The target is a DUF6966 domain-containing protein from Gammaproteobacteria.

Target sequence: MKNVTLLISEIEKIIELLVSVGETNWVGSFNNFRQKLDSTNAENLETLRSEILRVYGGMGSFSDLVLYEQGQPMIKENQKLDELRTELFRILNDR

Starting nanobody, numbered sequentially along the chain: QVQLQESGGGLVQPGGSLRLSCAASGFTISSSIMYWVRQAPEKGLEWVSTILQNDDSTYYKDSVKGRFTVSRDNAKNTLYLQMNSLKPEDAAQYYCATGGNGLSNLDYRGQGTQVTVSS

Backbone model:
Amino acid sequence: MKNVTLLISEIEKIIELLVSVGETNWVGSFNNFRQKLDSTNAENLETLRSEILRVYGGMGSFSDLVLYEQGQPMIKENQKLDELRTELFRILNDR
Amino acid sequence: QVQLQESGGGLVQPGGSLRLSCAASGFTISSSIMYWVRQAPEKGLEWVSTILQNDDSTYYKDSVKGRFTVSRDNAKNTLYLQMNSLKPEDAAQYYCATGGNGLSNLDYRGQGTQVTVSS
Repeated sequence: MKNVTLLISEIEKIIELLVSVGETNWVGSFNNFRQKLDSTNAENLETLRSEILRVYGGMGSFSDLVLYEQGQPMIKENQKLDELRTELFRILNDR
Repeated sequence: QVQLQESGGGLVQPGGSLRLSCAASGFTISSSIMYWVRQAPEKGLEWVSTILQNDDSTYYKDSVKGRFTVSRDNAKNTLYLQMNSLKPEDAAQYYCATGGNGLSNLDYRGQGTQVTVSS
């Protein structure tokens, strides 16, 4: 169960970064994950972990997201995004 | 027709308080991600606070955490920003906003309300 607390915390950091730059396309998805994690039990956690991991695959995935302002990549914010999605991936795979 | 109208700005001394209101029409604020952003003279738009749709999750710029509180009254379809312990650096035109992708590209925002903090 400590991994649930770590997952929620990391997801909240991701949401904060996304809203701080006005990126709304992924906010709803991550907030839904957070809400499900808040109400989950041990039996449902593996299903939720797999659900969240699916955002990393495929073209147009969360892994491919780049933050832009007026057509320019936001260097500092994208570095933070990379850190956060790397840490989330690590937590999701730490059974 | 989506419309947002900010009010409640004014002149206040450092350490003072103001409550901003954002009356919304043409959509339901509880079903939308709502933003407070601000713009000081000759500066870009700055994110202040966000309240997420369908729950009470709120997020704040670090420099306003503990001083500002965003909330909404769903019956009045109105967003609020309570600003306490105001500082000269908080002086700006404040806007509520929704939609879009990127702070400069939010689909809808109001005309704004001016907050002035005298030194």

All structures and binding outcomes here are computed predictions, not measurements.

Q: The first trial changes the binder's isoleucine 33 to valine, glutamine 53 to proline and asparagine 54 to phenylalanine. Ile33 rests against target Thr24 and Val27, Gln53 grazes target Asn31, and Asn54 has no steady partner. What happens?

A: The variant scores below the start, which remains the running best. None of the new residues holds a contact, so lost packing at 33 may contribute.

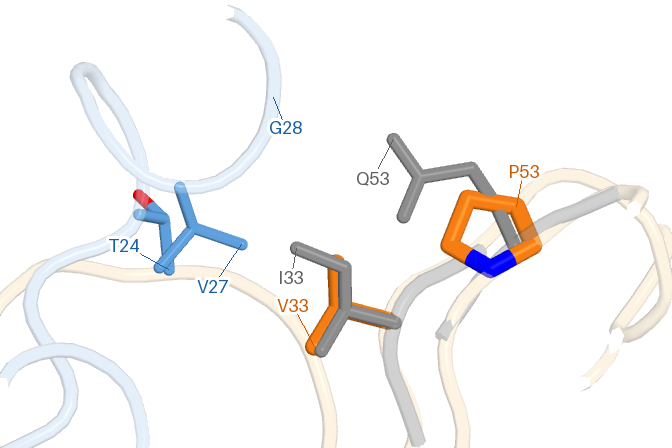
Isoleucine 33 to valine and glutamine 53 to proline, old side chains gray and new orange, with target Thr24 and Val27 in blue. Each close-up shows one of several predicted models, with close polar atoms joined by dashes; only those that persist from model to model count as bonds in the text.

Q: What about threonine 50 to valine, leucine 52 to phenylalanine and serine 57 to tyrosine? In CDR2, Thr50 touches target Val19, Leu52 meets target Val27 and Asn31, and Ser57 hydrogen-bonds to target Arg34.

A: This is inferior by the score. Val50 keeps its contact, Phe52 adds target Ile15 and Val19, and Tyr57 bonds to target Glu12. However, binder Ile33 and Tyr35 lose contacts, suggesting that the added rings displace CDR1.

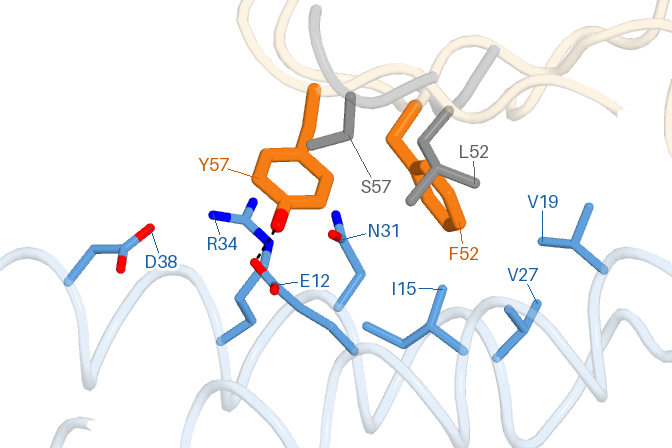
Leucine 52 to phenylalanine and serine 57 to tyrosine, with target Glu12, Ile15 and Arg34.

Q: Suppose isoleucine 33 to valine and glutamine 53 to proline return with serine 104 to asparagine. Ser104 hydrogen-bonds to target Glu69. How does this fare?

A: It scores above the start and becomes the running best. Val33 keeps target Thr24, Asn104 lies against target Gln70, and binder Tyr35 and Gly99 gain hydrogen bonds to Thr24. Those bonds may help, though no single substitution can be credited.

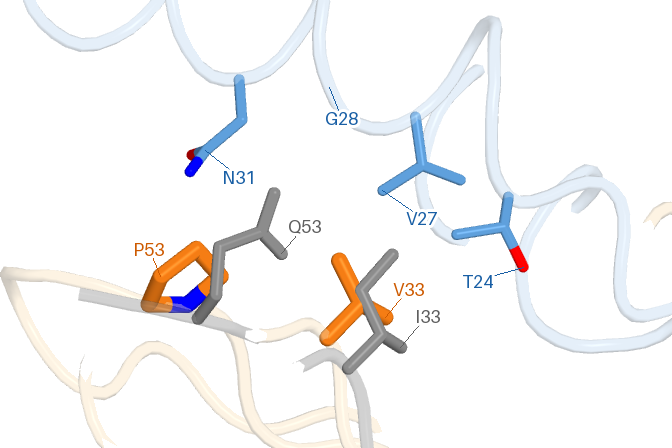
Isoleucine 33 to valine and glutamine 53 to proline, with target Thr24 and Asn31.

Q: In CDR3, the backbones of Gly99 and Gly102 bond to target Thr24 and Gly22 respectively, and Asn101 brushes that stretch. What follows from glycine 99 to asparagine, asparagine 101 to aspartate and glycine 102 to tyrosine?

A: The result scores far below the running best. The binder sits differently, with Asn99 bonding to the target's Thr24 backbone and the other two disengaged. The original fit probably relies on glycine's smallness and flexibility.

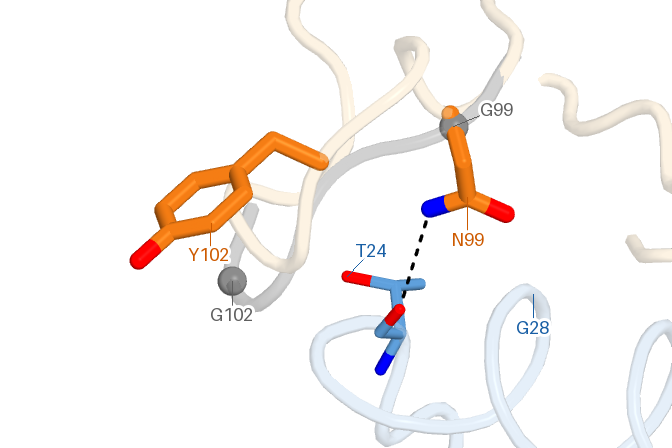
Glycine 99 to asparagine and glycine 102 to tyrosine near target Thr24 and Gly28, old binder overlaid on the new pose.

Q: Next come leucine 52 to aspartate, proline 53 to alanine and tyrosine 59 to histidine. Leu52 touches target Asn31, Pro53 grazes it, and Tyr59 covers target Ile15, Glu16 and Val19. Your guess?

A: By the score it is far inferior, and no reliable pose emerges. A charge and a smaller, more polar ring plausibly suit this partly hydrophobic surface poorly.

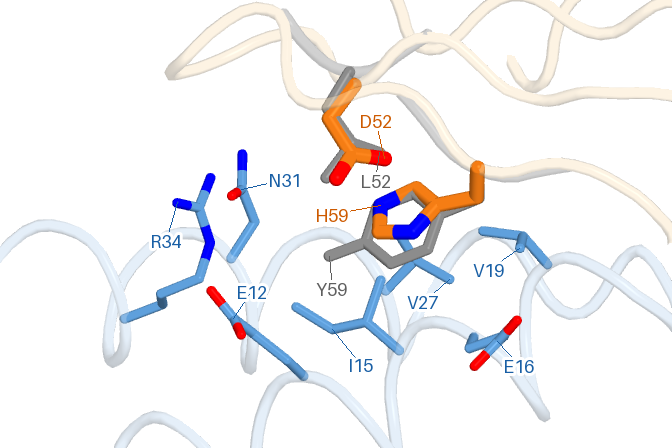
Tyrosine 59 to histidine and leucine 52 to aspartate, overlaid on the earlier pose near target Ile15, Val19 and Asn31.

Q: And proline 53 to glutamate, asparagine 104 to serine and leucine 106 to phenylalanine? Pro53 skims target Asn31 and Gln35, Asn104 meets target Gln70, and Leu106 lacks a steady partner.

A: This scores below the running best. Ser104 regains target Glu69, but binder Val33 and Gly99 lose their contacts with target Thr24, which may matter more.

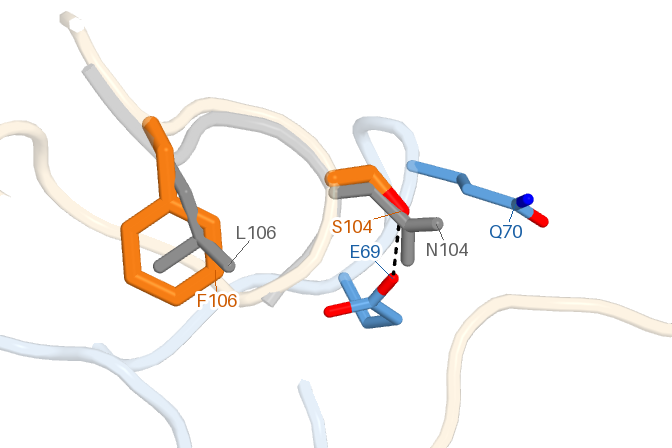
Asparagine 104 to serine and leucine 106 to phenylalanine, with target Glu69 and Gln70.

Q: Tyr59 lies on the target's Ile15 helix, Gly99 bonds to target Thr24, and Asn101 grazes that residue. What about tyrosine 59 to aspartate, glycine 99 to alanine and asparagine 101 to isoleucine?

A: The variant is far inferior by the score, with no dependable placement. Aspartate would remove the ring's packing and could repel target Glu16.

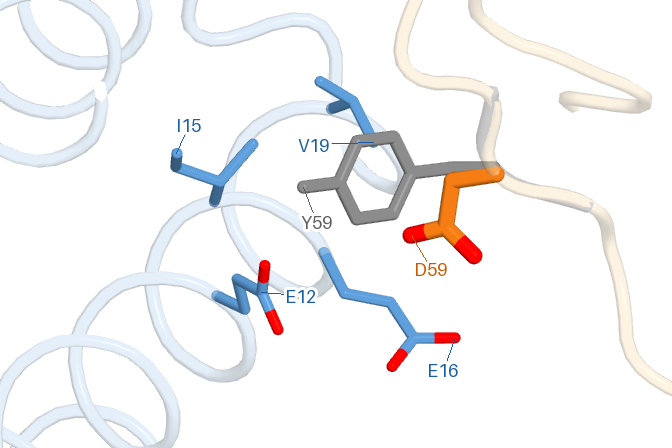
Tyrosine 59 to aspartate, overlaid on the earlier pose near target Glu16 and Val19.

Q: Consider tyrosine 35 to phenylalanine, tyrosine 59 to asparagine and glycine 100 to asparagine. Both tyrosines touch target Val19, while Tyr35 and the Gly100 backbone bond to target Thr24. Which way does it go?

A: It scores far below the running best, and its pose is uncertain. Lost packing at 59 or crowding at 100 could be responsible.

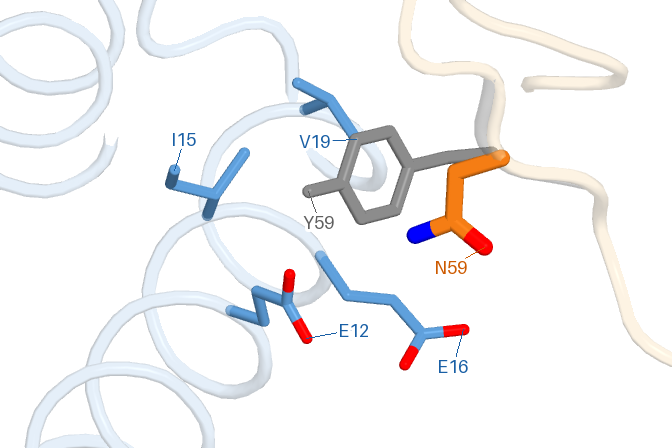
Tyrosine 59 to asparagine, overlaid on the earlier pose near target Ile15 and Val19.

Q: What of tyrosine 35 to lysine, leucine 52 to glutamine and asparagine 104 to tyrosine? Tyr35 contacts target Val19, Gly22 and Thr24, Leu52 target Asn31, and Asn104 target Gln70.

A: The running best scores far above this variant, which finds no convincing pose. Burying lysine's charge beside target Val19 may be costly.

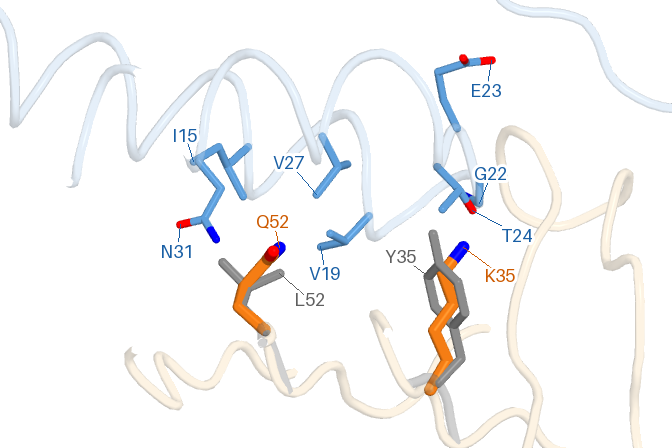
Leucine 52 to glutamine and tyrosine 35 to lysine, overlaid on the earlier pose near target Val19 and Asn31.

Q: Asn54 grazes target Gln35, Tyr59 covers the target's Ile15 helix, and Gly102 pairs backbones with target Gly22. How do asparagine 54 to tyrosine, tyrosine 59 to arginine and glycine 102 to leucine fare?

A: Together they are far inferior by the score, leaving the placement unresolved. Flexible, charged arginine may replace a ring poorly, and leucine may obstruct the backbone pairing.

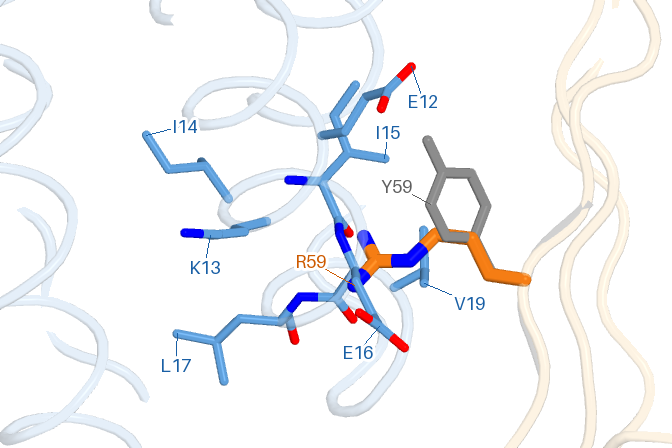
Tyrosine 59 to arginine, overlaid on the earlier pose near target Ile15 and Glu16.

Q: Take tyrosine 35 to glutamate, proline 53 to isoleucine and glycine 99 to leucine. Tyr35 and Gly99 both bond to target Thr24, while Pro53 skims target Asn31. What do you expect?

A: It scores far below the running best, without a trustworthy pose. Charge and bulk introduced around target Thr24 are plausible causes.

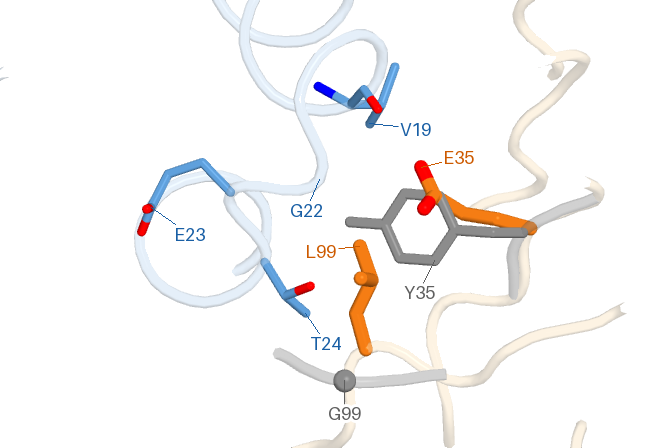
Tyrosine 35 to glutamate and glycine 99 to leucine, overlaid on the earlier pose near target Val19 and Thr24.

Q: What about glycine 99 to leucine, glycine 100 to asparagine and asparagine 101 to glutamate? Both glycines bond to target Thr24 through their backbones, and Asn101 brushes target Glu23.

A: The design is far inferior by the score and cannot be placed reliably. Side chains probably hinder this loop's close approach, and Glu101 might repel target Glu23.

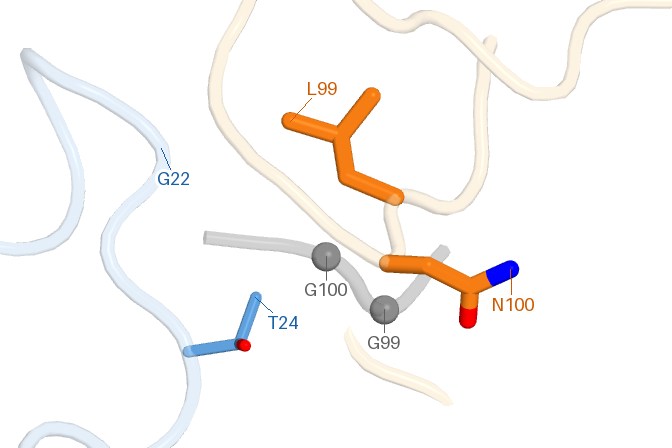
Glycine 100 to asparagine and glycine 99 to leucine, with target Gly22 and Thr24.

Q: Now try serine 31 to aspartate, tyrosine 35 to threonine and asparagine 54 to phenylalanine. Ser31 has no steady partner, Tyr35 contacts target Val19, Gly22 and Thr24, and Asn54 grazes target Gln35. What happens?

A: This is superior by the score and becomes the running best. Asp31 stays free, Thr35 only brushes target Thr24, and Phe54 leans on target Gln35. Binder Trp47 gains a hydrogen bond to the target's Val19 backbone and Gly100 bonds to target Asn25, although binder Ser57 and Lys65 lose polar contacts. A smaller residue at 35 may let its neighbours settle closer.

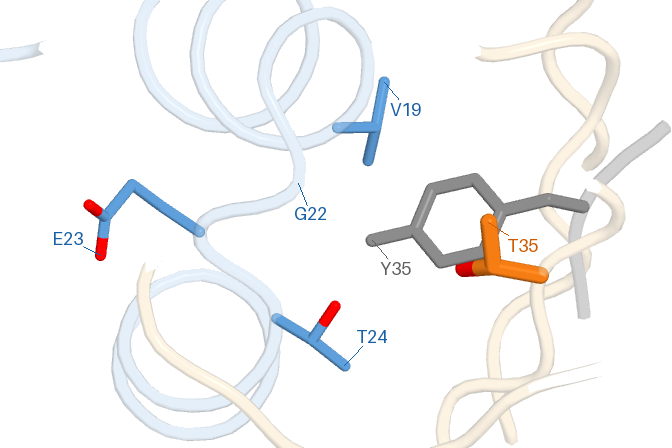
Tyrosine 35 to threonine, with target Val19, Gly22 and Thr24.

Q: Val33 touches target Thr24 and Val27, Tyr59 covers the target's Ile15 helix, and Leu103 rests on target Val21 and Gly22. What comes of valine 33 to isoleucine, tyrosine 59 to valine and leucine 103 to valine?

A: The variant scores far below the running best. Ile33 keeps the same partners, but Val59 misses target Ile15, Val103 retains only its backbone bond, and Gly100 releases target Asn25. The shorter side chains apparently lack reach.

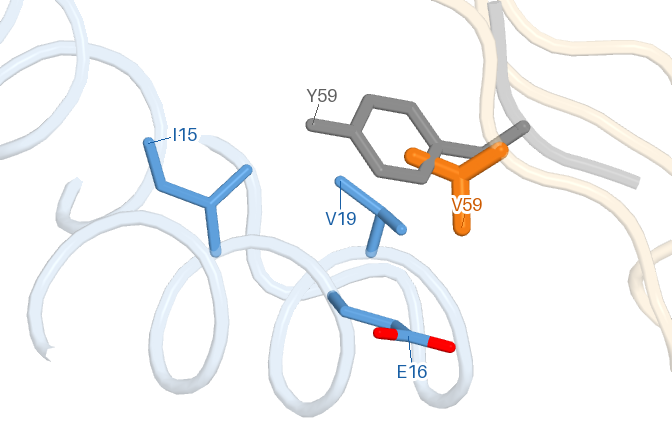
Tyrosine 59 to valine, with target Ile15, Glu16 and Val19.

Q: How about isoleucine 29 to phenylalanine and proline 53 to glycine? Ile29 makes no lasting contact, and Pro53 skims target Asn31.

A: The pair scores above the running best and is carried forward. Gly53 hydrogen-bonds through its backbone to target Asn31, Leu52 reaches target Ile15, and Asp107 bonds to target Asn25. Removing proline's constraint may let CDR2 adjust, though Phe29, still without a target partner, could act indirectly.

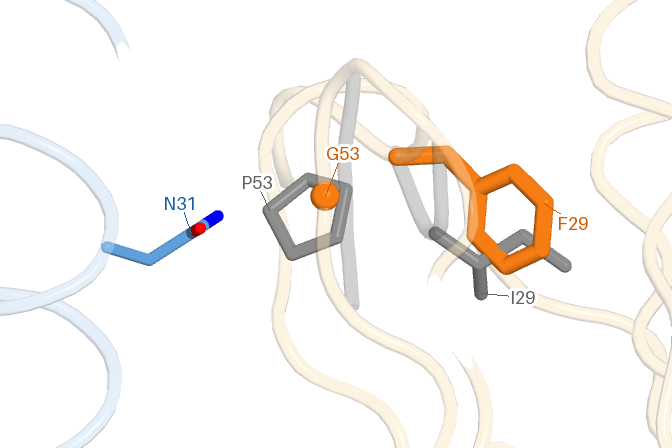
Proline 53 to glycine and isoleucine 29 to phenylalanine, with target Asn31.

Q: Val33 sits against target Thr24 and Val27, Thr50 against target Val19, and Gly99 lightly against target Thr24 and Asn25. What of valine 33 to tyrosine, threonine 50 to glutamine and glycine 99 to glutamine?

A: By the score this is far inferior, and no clear pose results. All three residues grow, which likely overfills the interface.

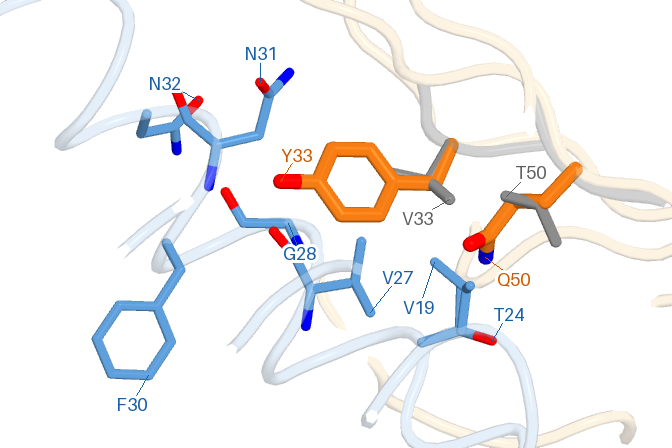
Threonine 50 to glutamine and valine 33 to tyrosine, overlaid on the earlier pose near target Val19 and Val27.

Q: And tyrosine 59 to tryptophan with leucine 103 to tyrosine? Tyr59 covers target Ile15, Glu16 and Val19, while Leu103 both touches and pairs backbones with target Val21.

A: It scores far below the running best. Trp59 adds target Glu12 and Arg34, but the pose shifts, Tyr103 moves to target Tyr68, and Gly53 loses its bond. Wider contact seemingly cannot repay the lost hold on target Val21.

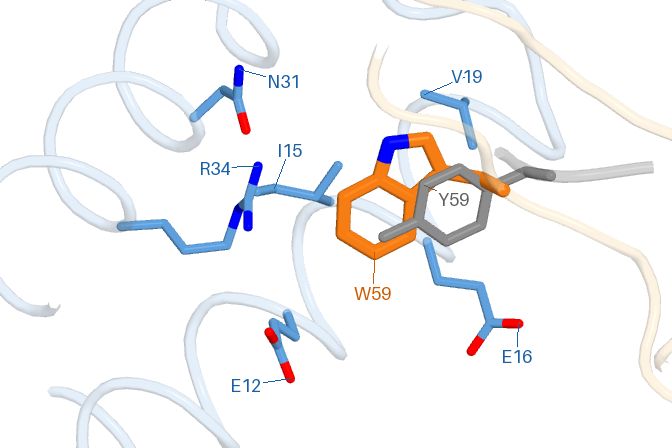
Tyrosine 59 to tryptophan, with target Glu12, Ile15 and Arg34.

Q: Suppose leucine 103 to tyrosine comes with threonine 35 to valine and aspartate 55 to lysine. Leu103 holds target Val21, Thr35 brushes target Thr24, and Asp55 forms a salt bridge with target Arg34. Your prediction?

A: The variant is far inferior by the score. It adopts another pose, with Val35 and Lys55 disengaged and Tyr103 grazing target Asn25, Gly28 and Ser29. Charge reversal beside target Arg34 and bulk at 103 may both contribute.

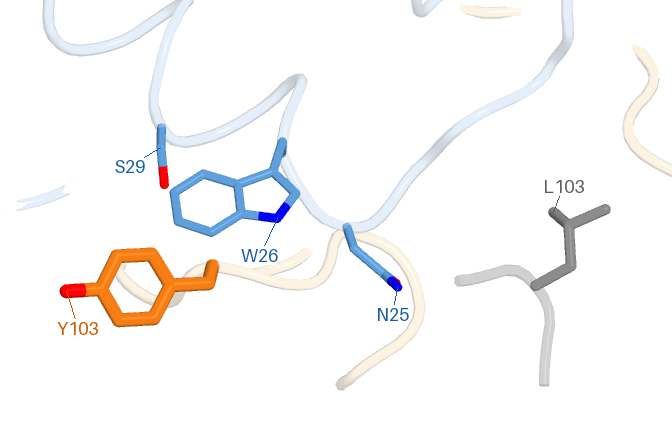
Leucine 103 to tyrosine near target Asn25 and Ser29, old binder overlaid on the new pose.

Q: What about tyrosine 59 to threonine and asparagine 101 to histidine? Tyr59 lies on the target's Ile15 helix, and Asn101 brushes target Gly22, Glu23 and Asn25.

A: This scores far below the running best, with no reliable placement. Losing the ring is the likelier cause, since Asn101 makes so little contact.

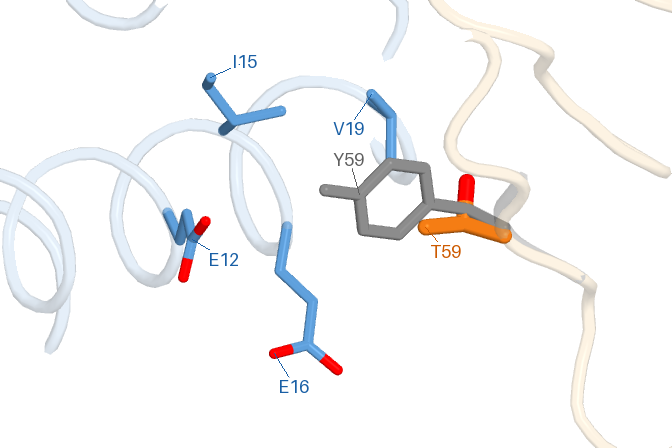
Tyrosine 59 to threonine, overlaid on the earlier pose near target Ile15 and Val19.

The overall best comes from the fifteenth trial and carries Phe29, Asp31, Val33, Thr35, Gly53, Phe54 and Asn104. It scores far above the start, and its interface is predicted with confidence.

Final sequence: QVQLQESGGGLVQPGGSLRLSCAASGFTFSDSVMTWVRQAPEKGLEWVSTILGFDDSTYYKDSVKGRFTVSRDNAKNTLYLQMNSLKPEDAAQYYCATGGNGLNNLDYRGQGTQVTVSS

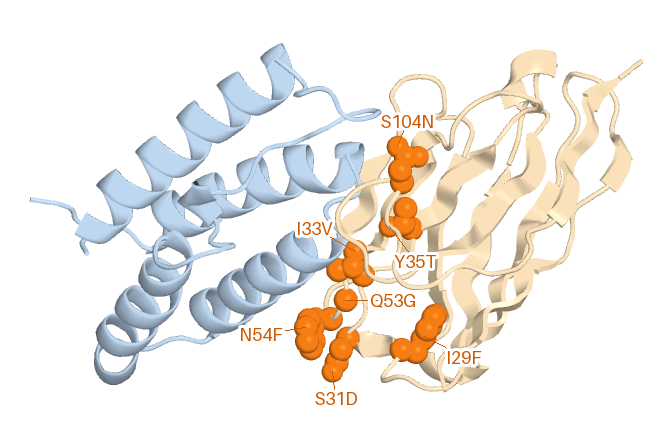
The final complex, target pale blue and binder pale orange, with side chains that differ from the start as orange spheres.

The predictions favor covering target Ile15 and Val19 with binder Trp47, Thr50, Leu52 and Tyr59. Every variant replacing Tyr59 scores far below its running best, although each carries other substitutions too. Along target Val21 to Asn25, they favor backbone hydrogen bonds from a close-fitting CDR3, with glycines at 99, 100 and 102, leucine at 103, and Asp107 reaching target Asn25. Elsewhere they favor compact Val33 and Thr35 near target Thr24, flexible Gly53 at target Asn31, aromatic Phe54 on target Gln35, and acidic Asp55 opposite target Arg34.

As far as combined substitutions can show, the things to avoid are charge at binder position 35, strongly polar residues at 52, a positive charge at 55, and added bulk at the CDR3 glycines or Leu103.